Target: FAD-binding FR-type domain-containing protein from Actinomycetes; the sequence may be one domain of it: MPLAAVPEELLHAVVARERVTPVITELTLEPLGATLEYLPGQYVLVCDEDYRVPVRSYSLASAPEPGGRLTLLVTRVEGGATSVWLADEVSTGDRVLVSGPYGTFVANTEAGRPVLCLAGGSGLAPVRALAQDAVRRGVPDPFTVFFSGRTEQDLIDQETFRDWGREHPRFRYLRTLTGAAGPAPLGRVGTVLPELVDDLSEHEIFIAGAPGFVAAGVRVARDLGCRPGRLHTEEFYAEPQPWGTEMSGE
Starting design, a nanobody (VHH), with each chain numbered sequentially from its first residue: QVQLVESGGGLVQPGGSLRLSCAASGFNLIMYTMGWFRQDPGKEREFVAALRPLGDKTAYADSVKGRFTISRDNAKNTLYLQMNNPKPEDTAVYYCARAEVGKNWEELEEYNYWGQGTQVTVSS

The predicted pose of the binder on its target:
Amino acid sequence: MPLAAVPEELLHAVVARERVTPVITELTLEPLGATLEYLPGQYVLVCDEDYRVPVRSYSLASAPEPGGRLTLLVTRVEGGATSVWLADEVSTGDRVLVSGPYGTFVANTEAGRPVLCLAGGSGLAPVRALAQDAVRRGVPDPFTVFFSGRTEQDLIDQETFRDWGREHPRFRYLRTLTGAAGPAPLGRVGTVLPELVDDLSEHEIFIAGAPGFVAAGVRVARDLGCRPGRLHTEEFYAEPQPWGTEMSGE
Amino acid sequence: QVQLVESGGGLVQPGGSLRLSCAASGFNLIMYTMGWFRQDPGKEREFVAALRPLGDKTAYADSVKGRFTISRDNAKNTLYLQMNNPKPEDTAVYYCARAEVGKNWEELEEYNYWGQGTQVTVSS
């Protein structure tokens, strides 16, 4: 049995809550004591102090900040008690338990490889954290964010990514929209990405989104020559019942 | 589908030790309150130990405190009950259980998924 440090249970307070798409809420949490130390791309477990809502995982949507504030992107899932609580019910000052960090969706910043991130929906969270960290470091290697949304209003932070592209020659922001009638879950990223990138054999690859998006991203990345040991994935999906239906739009 | 499968039960001598396992499938056990309960024939299940997901907080029934230890192996998605220095009164069927929510983690009613149990017999 491996010995691992037990993630601490850290109390935070809500300091901001903002609907950033029709279904995604950005939540900012301030530590009430010790701060969480984490690497960009990691995730945490979250619930209320009384375990009234189920424990759920959320990727941290920003690189570590002075003062220890944490940012979450919460997709509101109908029938999902925790996502409804965080998206609709919390107020400034409400307390949230956080435990972590977890996950291996982290960049090897010493390797010097170009990075490609594919994000769909709230899968943007760990990708945004990785991108913010790369920008903080001056984008020493090519860094590309490919963000897929259903419609224009689903694309969070577009001006920020575009500004980073203007400020840093090695940073690219690419996007696709899938909301026209007919695109398969694979079709938009699978069609668009090969037209923009022709070889991924040198890249570190990060793919985060709904299971169908991740599967499509993995397939196209492999078709473009990515190495399996440099391919990182995280799936984001509605919590399996007992509380209600799967996340709409899948 | 959610499944909890207990194993490791059997006959043990007083003062010995035994480790029970509960293999979980269909969910990640680190996200749920997990518990061990035990049952004598004709009685209700009684609380033995529980483990909260955040901060690895534990609780124990007074009758087992200091002798039993609840733990988990996240890589194997398995919950354990280490039974040191068992006594004849620890003889029972032991059940692994999962609660999704609930403040009262020592209460039987908070747990909504159960394994089939494993028999532990402490010889006299």
Every structure here, and every effect on binding, is computed and not measured.

## Variant 1: R52I/L54F

What happens when two neighbours in the CDR2 loop of the starting design change together? R52 lies against the target's Y51. L54 reaches much further into the site, touching E9, C47, Y51, V55, L97, V98 and S99. The edits make position 52 greasy and uncharged, and give position 54 an aromatic ring.

Prediction: The pair is predicted to be damaging, and the starting design remains the best design so far. The binder shifts on the target. I52 still touches Y51, while F54 gains L45 and V46 but loses Y51 and V98. The binder's P53 also lets go of Y51. The ring may be too bulky for the place leucine fills, though the two edits cannot be separated here.

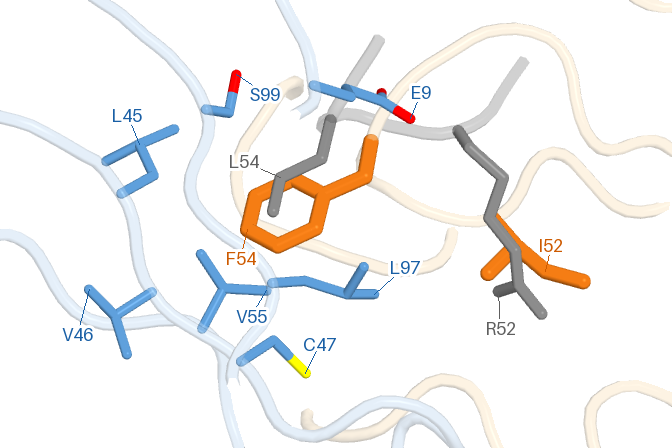
R52I/L54F with the target's E9, L45, V46, C47, V55, L97 and S99; the old side chains are gray, the new ones orange and the target's residues blue. Throughout, dashed lines are the polar contacts of just the one model drawn; the text follows the consensus of the predictions, so the two can differ.

## Variant 2: E100F/G102I

Can CDR3 take two large hydrophobic residues? In the best design so far, E100 touches the target's P54 and forms a salt bridge with R56. G102 has no side chain, and pairs with Y51 through a hydrogen bond between the two backbones.

Prediction: Predicted binding is much weaker, so neither edit is kept. The model does not settle on a reliable placement, and new contacts cannot be described. Phenylalanine cannot replace the negative charge that faces R56, and isoleucine adds bulk where there was none. Either could plausibly hurt, and this variant does not say which matters more.

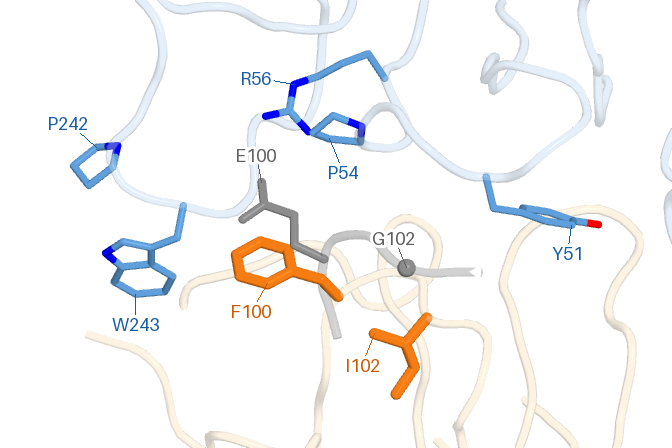
E100F/G102I with the target's Y51, P54, R56, P242 and W243.

## Variant 3: M31G

How much does one flexible CDR1 side chain contribute? M31 lies against the target's L45, V55 and R56. Glycine removes that side chain entirely.

Prediction: This edit is predicted to be damaging, and M31 stays. The binder moves, G31 only grazes V55, and L54 in CDR2 loses its contact with V98. The likely reason is simple: glycine has no side chain with which to cover the hydrophobic L45 and V55.

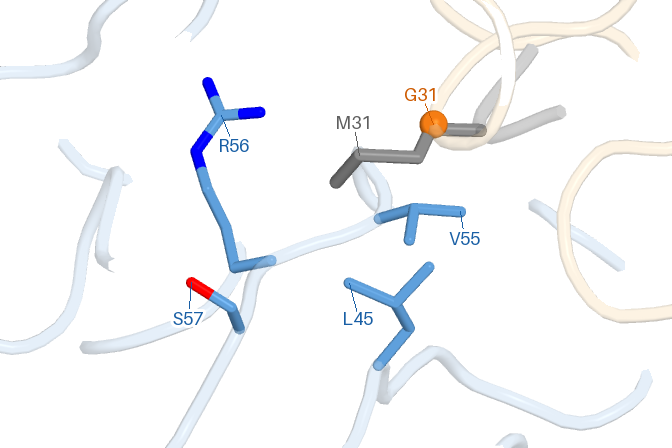
M31G with the target's L45, V55, R56 and S57.

## Variant 4: L54G/E100Y

What if CDR2 loses its most widely connected side chain while CDR3 swaps a charge for an aromatic ring? L54 touches E9, C47, Y51, V55, L97, V98 and S99 on the target. E100 touches P54 and forms a salt bridge with R56.

Prediction: Together the edits are predicted to be severely damaging, and the best design so far is unchanged. No dependable arrangement of the variant emerges. Glycine would leave L54's hydrophobic contacts unfilled, and tyrosine lacks the negative charge that pairs with R56. Both losses are plausible causes, but the blame cannot be divided.

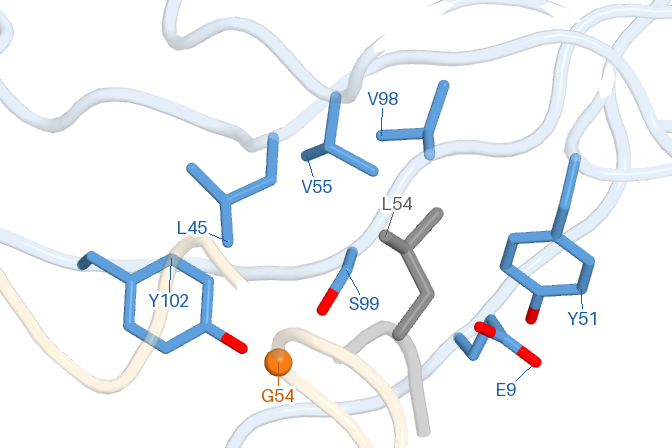
The L54G edit with the target's E9, L45, Y51, V55, V98, S99 and Y102.

## Variant 5: P53Y

Would a large aromatic residue suit the CDR2 position next to L54? P53 is compact and rigid, and it touches the target's Y51 and V55.

Prediction: Predicted binding is much weaker with this single edit, and P53 is retained. The model offers no trustworthy contacts for Y53. A likely problem is that tyrosine is much larger than proline and lacks its rigid ring, so the close fit beside Y51 and V55 may be lost.

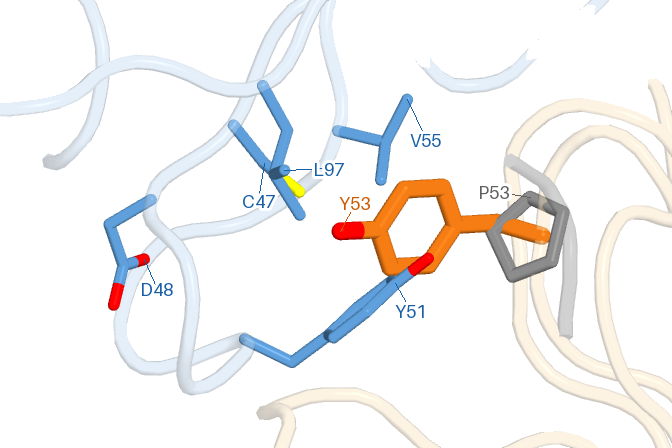
P53Y, with the variant laid onto the earlier design's pose, beside the target's C47, D48, Y51, V55 and L97.

## Variant 6: R52S

Does position 52 need arginine, or will something short and polar do? In the best design so far, R52 in CDR2 touches only Y51 of the target.

Prediction: The edit is predicted to be damaging, so R52 remains. S52 still touches Y51, but the binder shifts around it. D56 gains contact and a hydrogen bond with Y51, and the K57 side chain gains a hydrogen bond to the backbone of E49. Against that, L54 loses E9, C47 and V98. Serine is much shorter than arginine and uncharged, which may let CDR2 settle differently, with the new polar contacts failing to repay L54's losses.

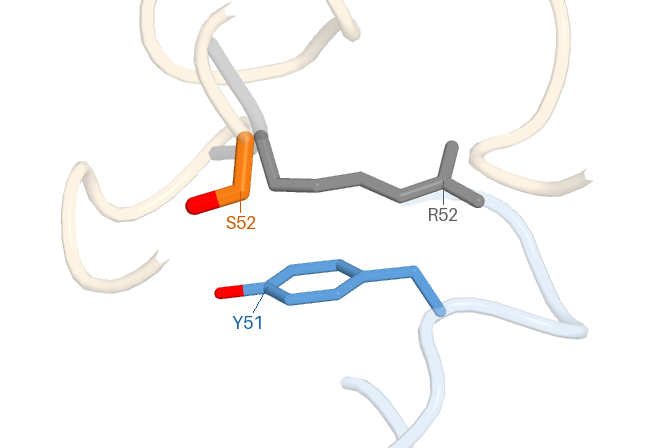
R52S with the target's Y51, the old binder laid onto the new pose.

## Variant 7: G102E

Can the glycine in CDR3 carry a negative charge? G102 meets the target's Y51 through a hydrogen bond between backbones, with no side chain in the way.

Prediction: Glutamate is predicted to be severely damaging here, and G102 stays in place. No believable new contacts can be read from the model. The probable reason is size: any side chain at this point takes up space where the two backbones come close together.

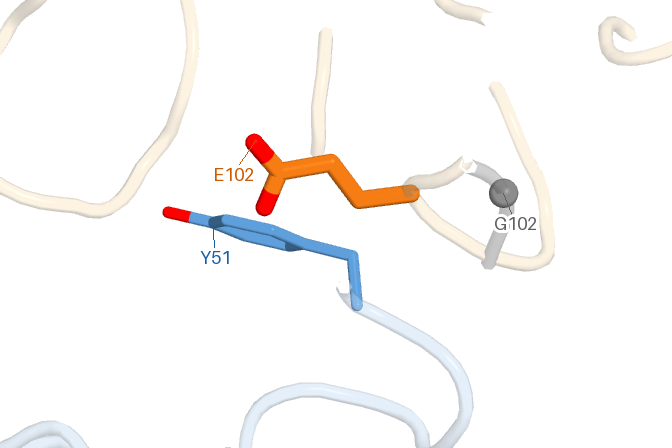
G102E, with the variant laid onto the earlier design's pose, beside the target's Y51.

## Variant 8: Y32W/P53V

What if a CDR1 residue without steady target contact changes along with a CDR2 residue that has some? Y32 touches nothing on the target consistently, while P53 rests against Y51 and V55. The edits enlarge the aromatic group at 32 and replace the proline ring with a branched hydrophobic side chain.

Prediction: Predicted binding falls sharply, and both old residues are kept. The placement is too uncertain to show what W32 or V53 would touch. Valine is hydrophobic like proline but lacks its rigid ring, which may matter at 53. The effect of Y32W remains unknown.

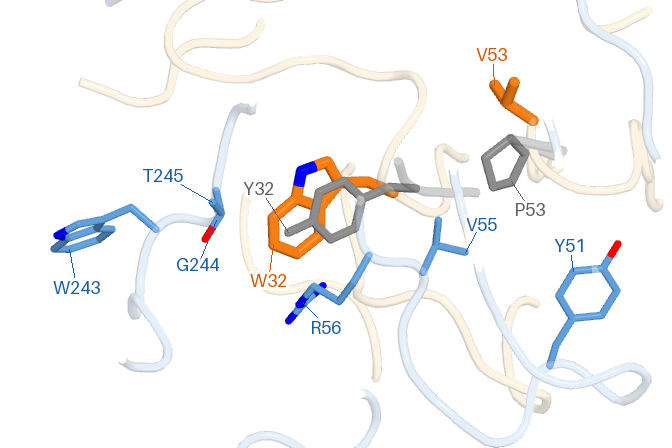
Y32W/P53V with the target's Y51, V55, R56, W243, G244 and T245.

## Variant 9: P53V/L54Y

Does the same valine fare differently when its neighbour becomes tyrosine? P53 touches the target's Y51 and V55, and L54 touches E9, C47, Y51, V55, L97, V98 and S99.

Prediction: The combination is predicted to be severely damaging, and the best design so far still has its original CDR2. Again there is no reliable view of the new contacts. Tyrosine brings both bulk and a polar hydroxyl to a place where leucine meets several hydrophobic residues, a plausible mismatch. Valine at 53 may add to the harm, but the edits are not isolated.

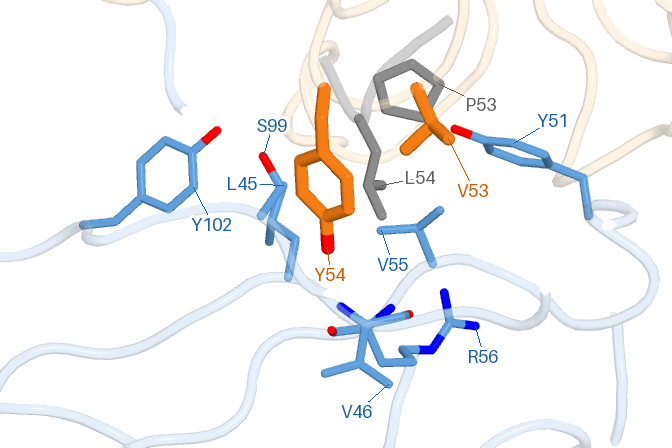
P53V/L54Y, with the variant laid onto the earlier design's pose, beside the target's L45, V46, Y51, V55, R56, S99 and Y102.

## Variant 10: W105V/E106M

Can edits matter where the binder does not touch the target? W105 and E106 sit in CDR3, and neither makes steady contact. Valine is much smaller than tryptophan, and methionine removes glutamate's negative charge.

Prediction: The pair is predicted to be advantageous, and both edits are carried forward. V105 and M106 still make no steady contact with the target, so the contacts do not explain the gain. An indirect effect on the shape of CDR3 is possible, but which edit helps, or whether both do, stays open.

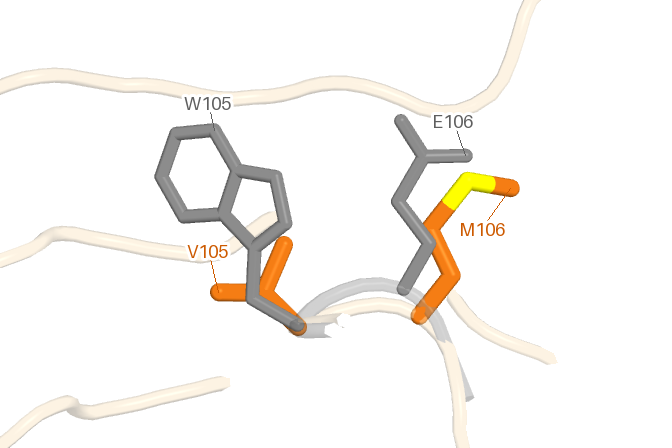
W105V/E106M, with no target residue close enough to be drawn.

## Variant 11: K103D

What follows when a CDR3 charge is reversed? In the best design so far, now carrying V105 and M106, K103 touches the target's D50 and forms a salt bridge with it. Aspartate would put a negative charge near that negative residue.

Prediction: Predicted binding is stronger, and D103 joins the best design so far. The binder shifts, and D103 lies against the target's R52 instead of D50. K57 gains contact with Y51, while M31 loses R56 and L54 loses C47 and a backbone hydrogen bond to Y51. Opposite charges on D103 and R52 offer a likely reason, although the old lysine had a favourable partner too.

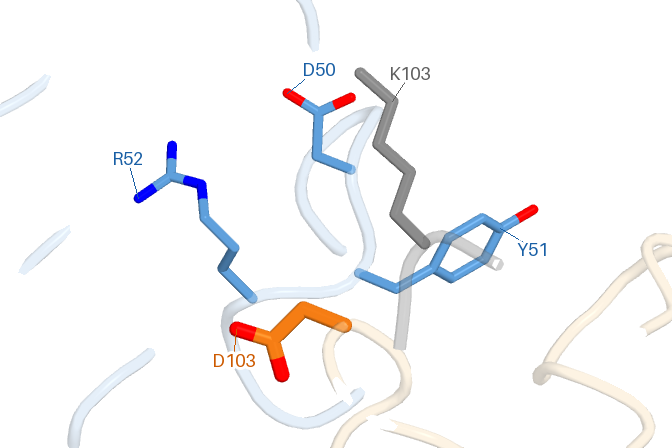
K103D with the target's D50, Y51 and R52.

## Variant 12: M31P/V101T

Can CDR1 and CDR3 each give up a hydrophobic contact residue? M31 now touches the target's L45 and V55. V101 lies against R52, V53 and P54. Proline is shorter and more rigid than methionine, while threonine is close to valine in size but more polar.

Prediction: Together these edits are predicted to be severely damaging, and neither is adopted. The model gives no clear picture of how P31 or T101 would sit. Loss of methionine's flexible reach and of valine's purely hydrophobic surface are both reasonable suspects, but their shares cannot be told apart.

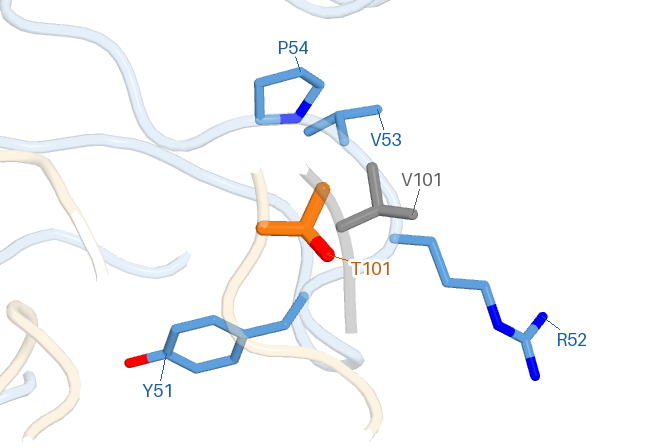
The V101T edit with the target's Y51, R52, V53 and P54.

## Variant 13: E107S

Is a CDR3 residue free to change if it makes no steady target contact? E107 is such a residue in the best design so far. Serine makes it shorter and removes its charge.

Prediction: Far from being tolerated, the edit is predicted to be severely damaging, and E107 stays. S107 makes no steady contact either, but the loop loses contacts elsewhere: V101 with V53, the backbone hydrogen bond between G102 and Y51, and D103 with R52. This suggests that E107 helps hold CDR3 in shape, indirectly supporting the residues that do touch the target.

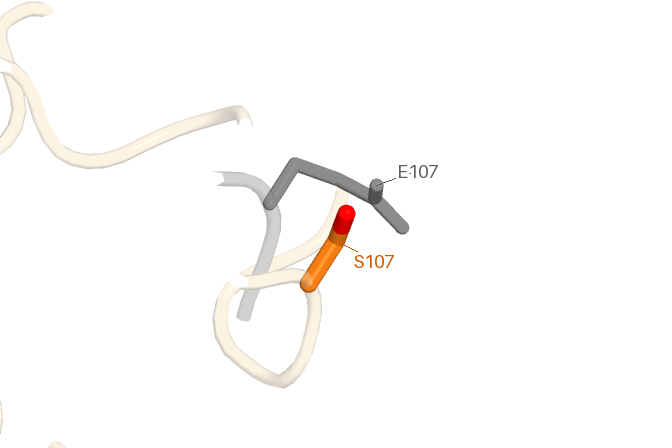
E107S, with no target residue close enough to be drawn.

## Variant 14: G102R

Would a positive charge suit the CDR3 glycine? G102 still pairs with the target's Y51, backbone to backbone. Arginine adds a long, charged side chain.

Prediction: Predicted binding is much weaker, and glycine is kept. No firm contacts can be assigned to R102. Since glutamate also does badly here, the sign of the charge is unlikely to be the whole problem. Crowding by a side chain fits both results.

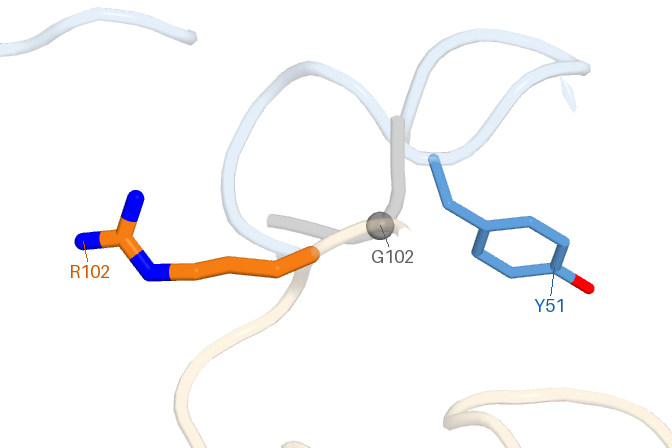
G102R with the target's Y51.

## Variant 15: I30T

How much can hang on a CDR1 residue that only brushes the target? I30 makes light contact with L45 and Y102. Threonine is smaller and more polar.

Prediction: The edit is predicted to be severely damaging, and I30 remains. T30 keeps only a light touch on L45, while E100 in CDR3 gains contact with P54. Threonine's smaller hydrophobic surface is a likely part of the reason, but the lost contact looks too minor to account for so large a drop.

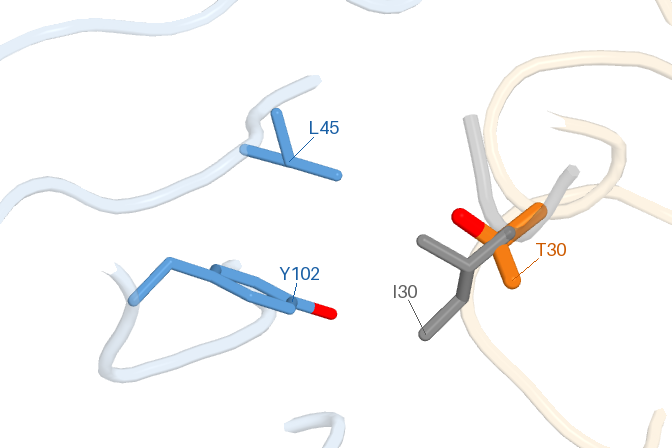
I30T with the target's L45 and Y102.

## Variant 16: D56S/N112D

What if two residues away from the target swap their character? D56 in CDR2 and N112 in CDR3 make no steady contact in the best design so far. One edit removes a negative charge, and the other adds one.

Prediction: The pair is predicted to be advantageous, and S56 and D112 are carried forward. Neither new residue makes steady contact with the target, so the interface gives no direct explanation. The credit belongs to the pair until the edits are tried apart.

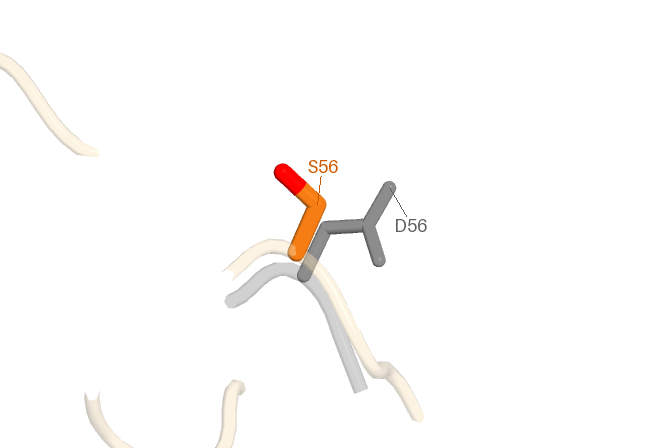
The D56S edit, with no target residue close enough to be drawn.

## Variant 17: L54W/K57L

Does a still larger aromatic residue suit position 54 when K57 also loses its charge? In the best design so far, L54 touches the target's E9, L45, V55 and S99, and K57 touches Y51. Both sit in CDR2.

Prediction: The result is predicted to be severely damaging, so L54 and K57 stay. Yet W54 keeps all of leucine's contacts, adds C47, Y51 and L97, and forms a hydrogen bond with S99. L57 still touches Y51, and I30 gains Y102. The one listed loss is the hydrogen bond from G55's backbone to E9. Tryptophan's bulk may impose a strained fit, but the contacts alone do not explain the drop.

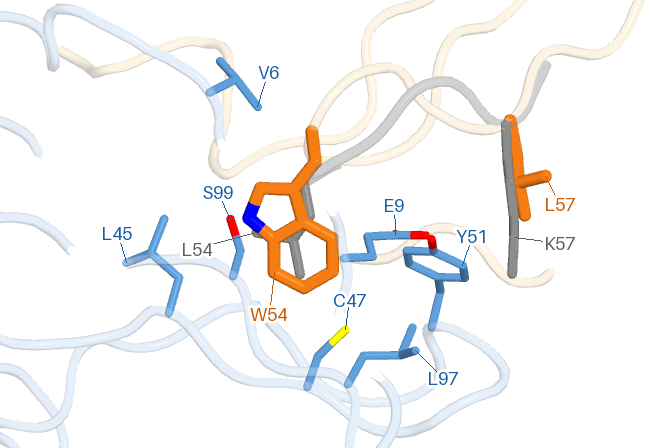
L54W/K57L with the target's V6, E9, L45, C47, Y51, L97 and S99.

## The best design overall

The best design overall carries D56S, K103D, W105V, E106M and N112D. Its predicted binding is much stronger than that of the starting design.

Final design: QVQLVESGGGLVQPGGSLRLSCAASGFNLIMYTMGWFRQDPGKEREFVAALRPLGSKTAYADSVKGRFTISRDNAKNTLYLQMNNPKPEDTAVYYCARAEVGDNVMELEEYDYWGQGTQVTVSS

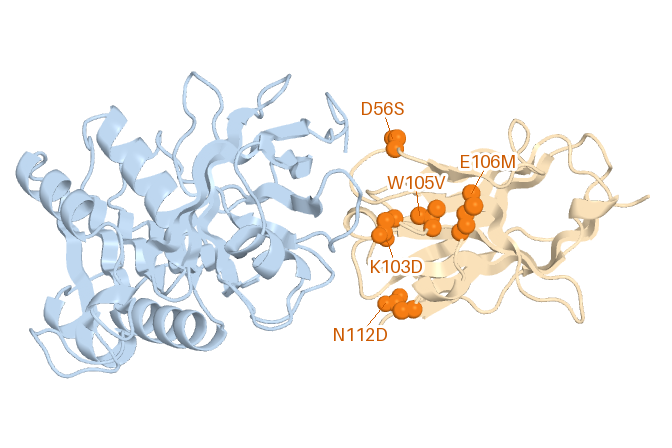
The whole final complex, with the target pale blue, the binder pale orange and the side chains that differ from the start shown as orange spheres.

## What this target wants from a binder

The predictions favor a compact, mostly hydrophobic contact surface held by well-shaped loops. In CDR2, they favor leucine at 54, against the target's E9, L45, V55 and S99. Glycine and the aromatic residues all do worse there, though always alongside another edit. Proline at 53 suits Y51 and V55; tyrosine alone is damaging, and valine fails in two combinations. Arginine at 52 is favored over serine, and probably over isoleucine.

In CDR1, methionine at 31 covers L45 and V55, and glycine is a poor substitute. Isoleucine at 30 is favored over threonine despite its light contact. F27 and N28 also meet the target, at P242 and W243, but no edit tests them.

In CDR3, glycine at 102 is the clearest requirement: its backbone pairs with Y51, and every side chain tried there is damaging. Valine at 101 lies against R52, V53 and P54, though its only edit comes with another. Aspartate at 103 is favored beside the target's R52. Replacing E100 with an aromatic residue is best avoided, but its own importance is unproven.

Positions without target contact still count. Glutamate at 107 appears to support CDR3, while the gains from W105V/E106M and D56S/N112D belong to pairs and remain unexplained. Above all, the predictions advise against judging an edit by its number of contacts: tryptophan at 54 touches more of the target, yet its variant is predicted to bind much more weakly.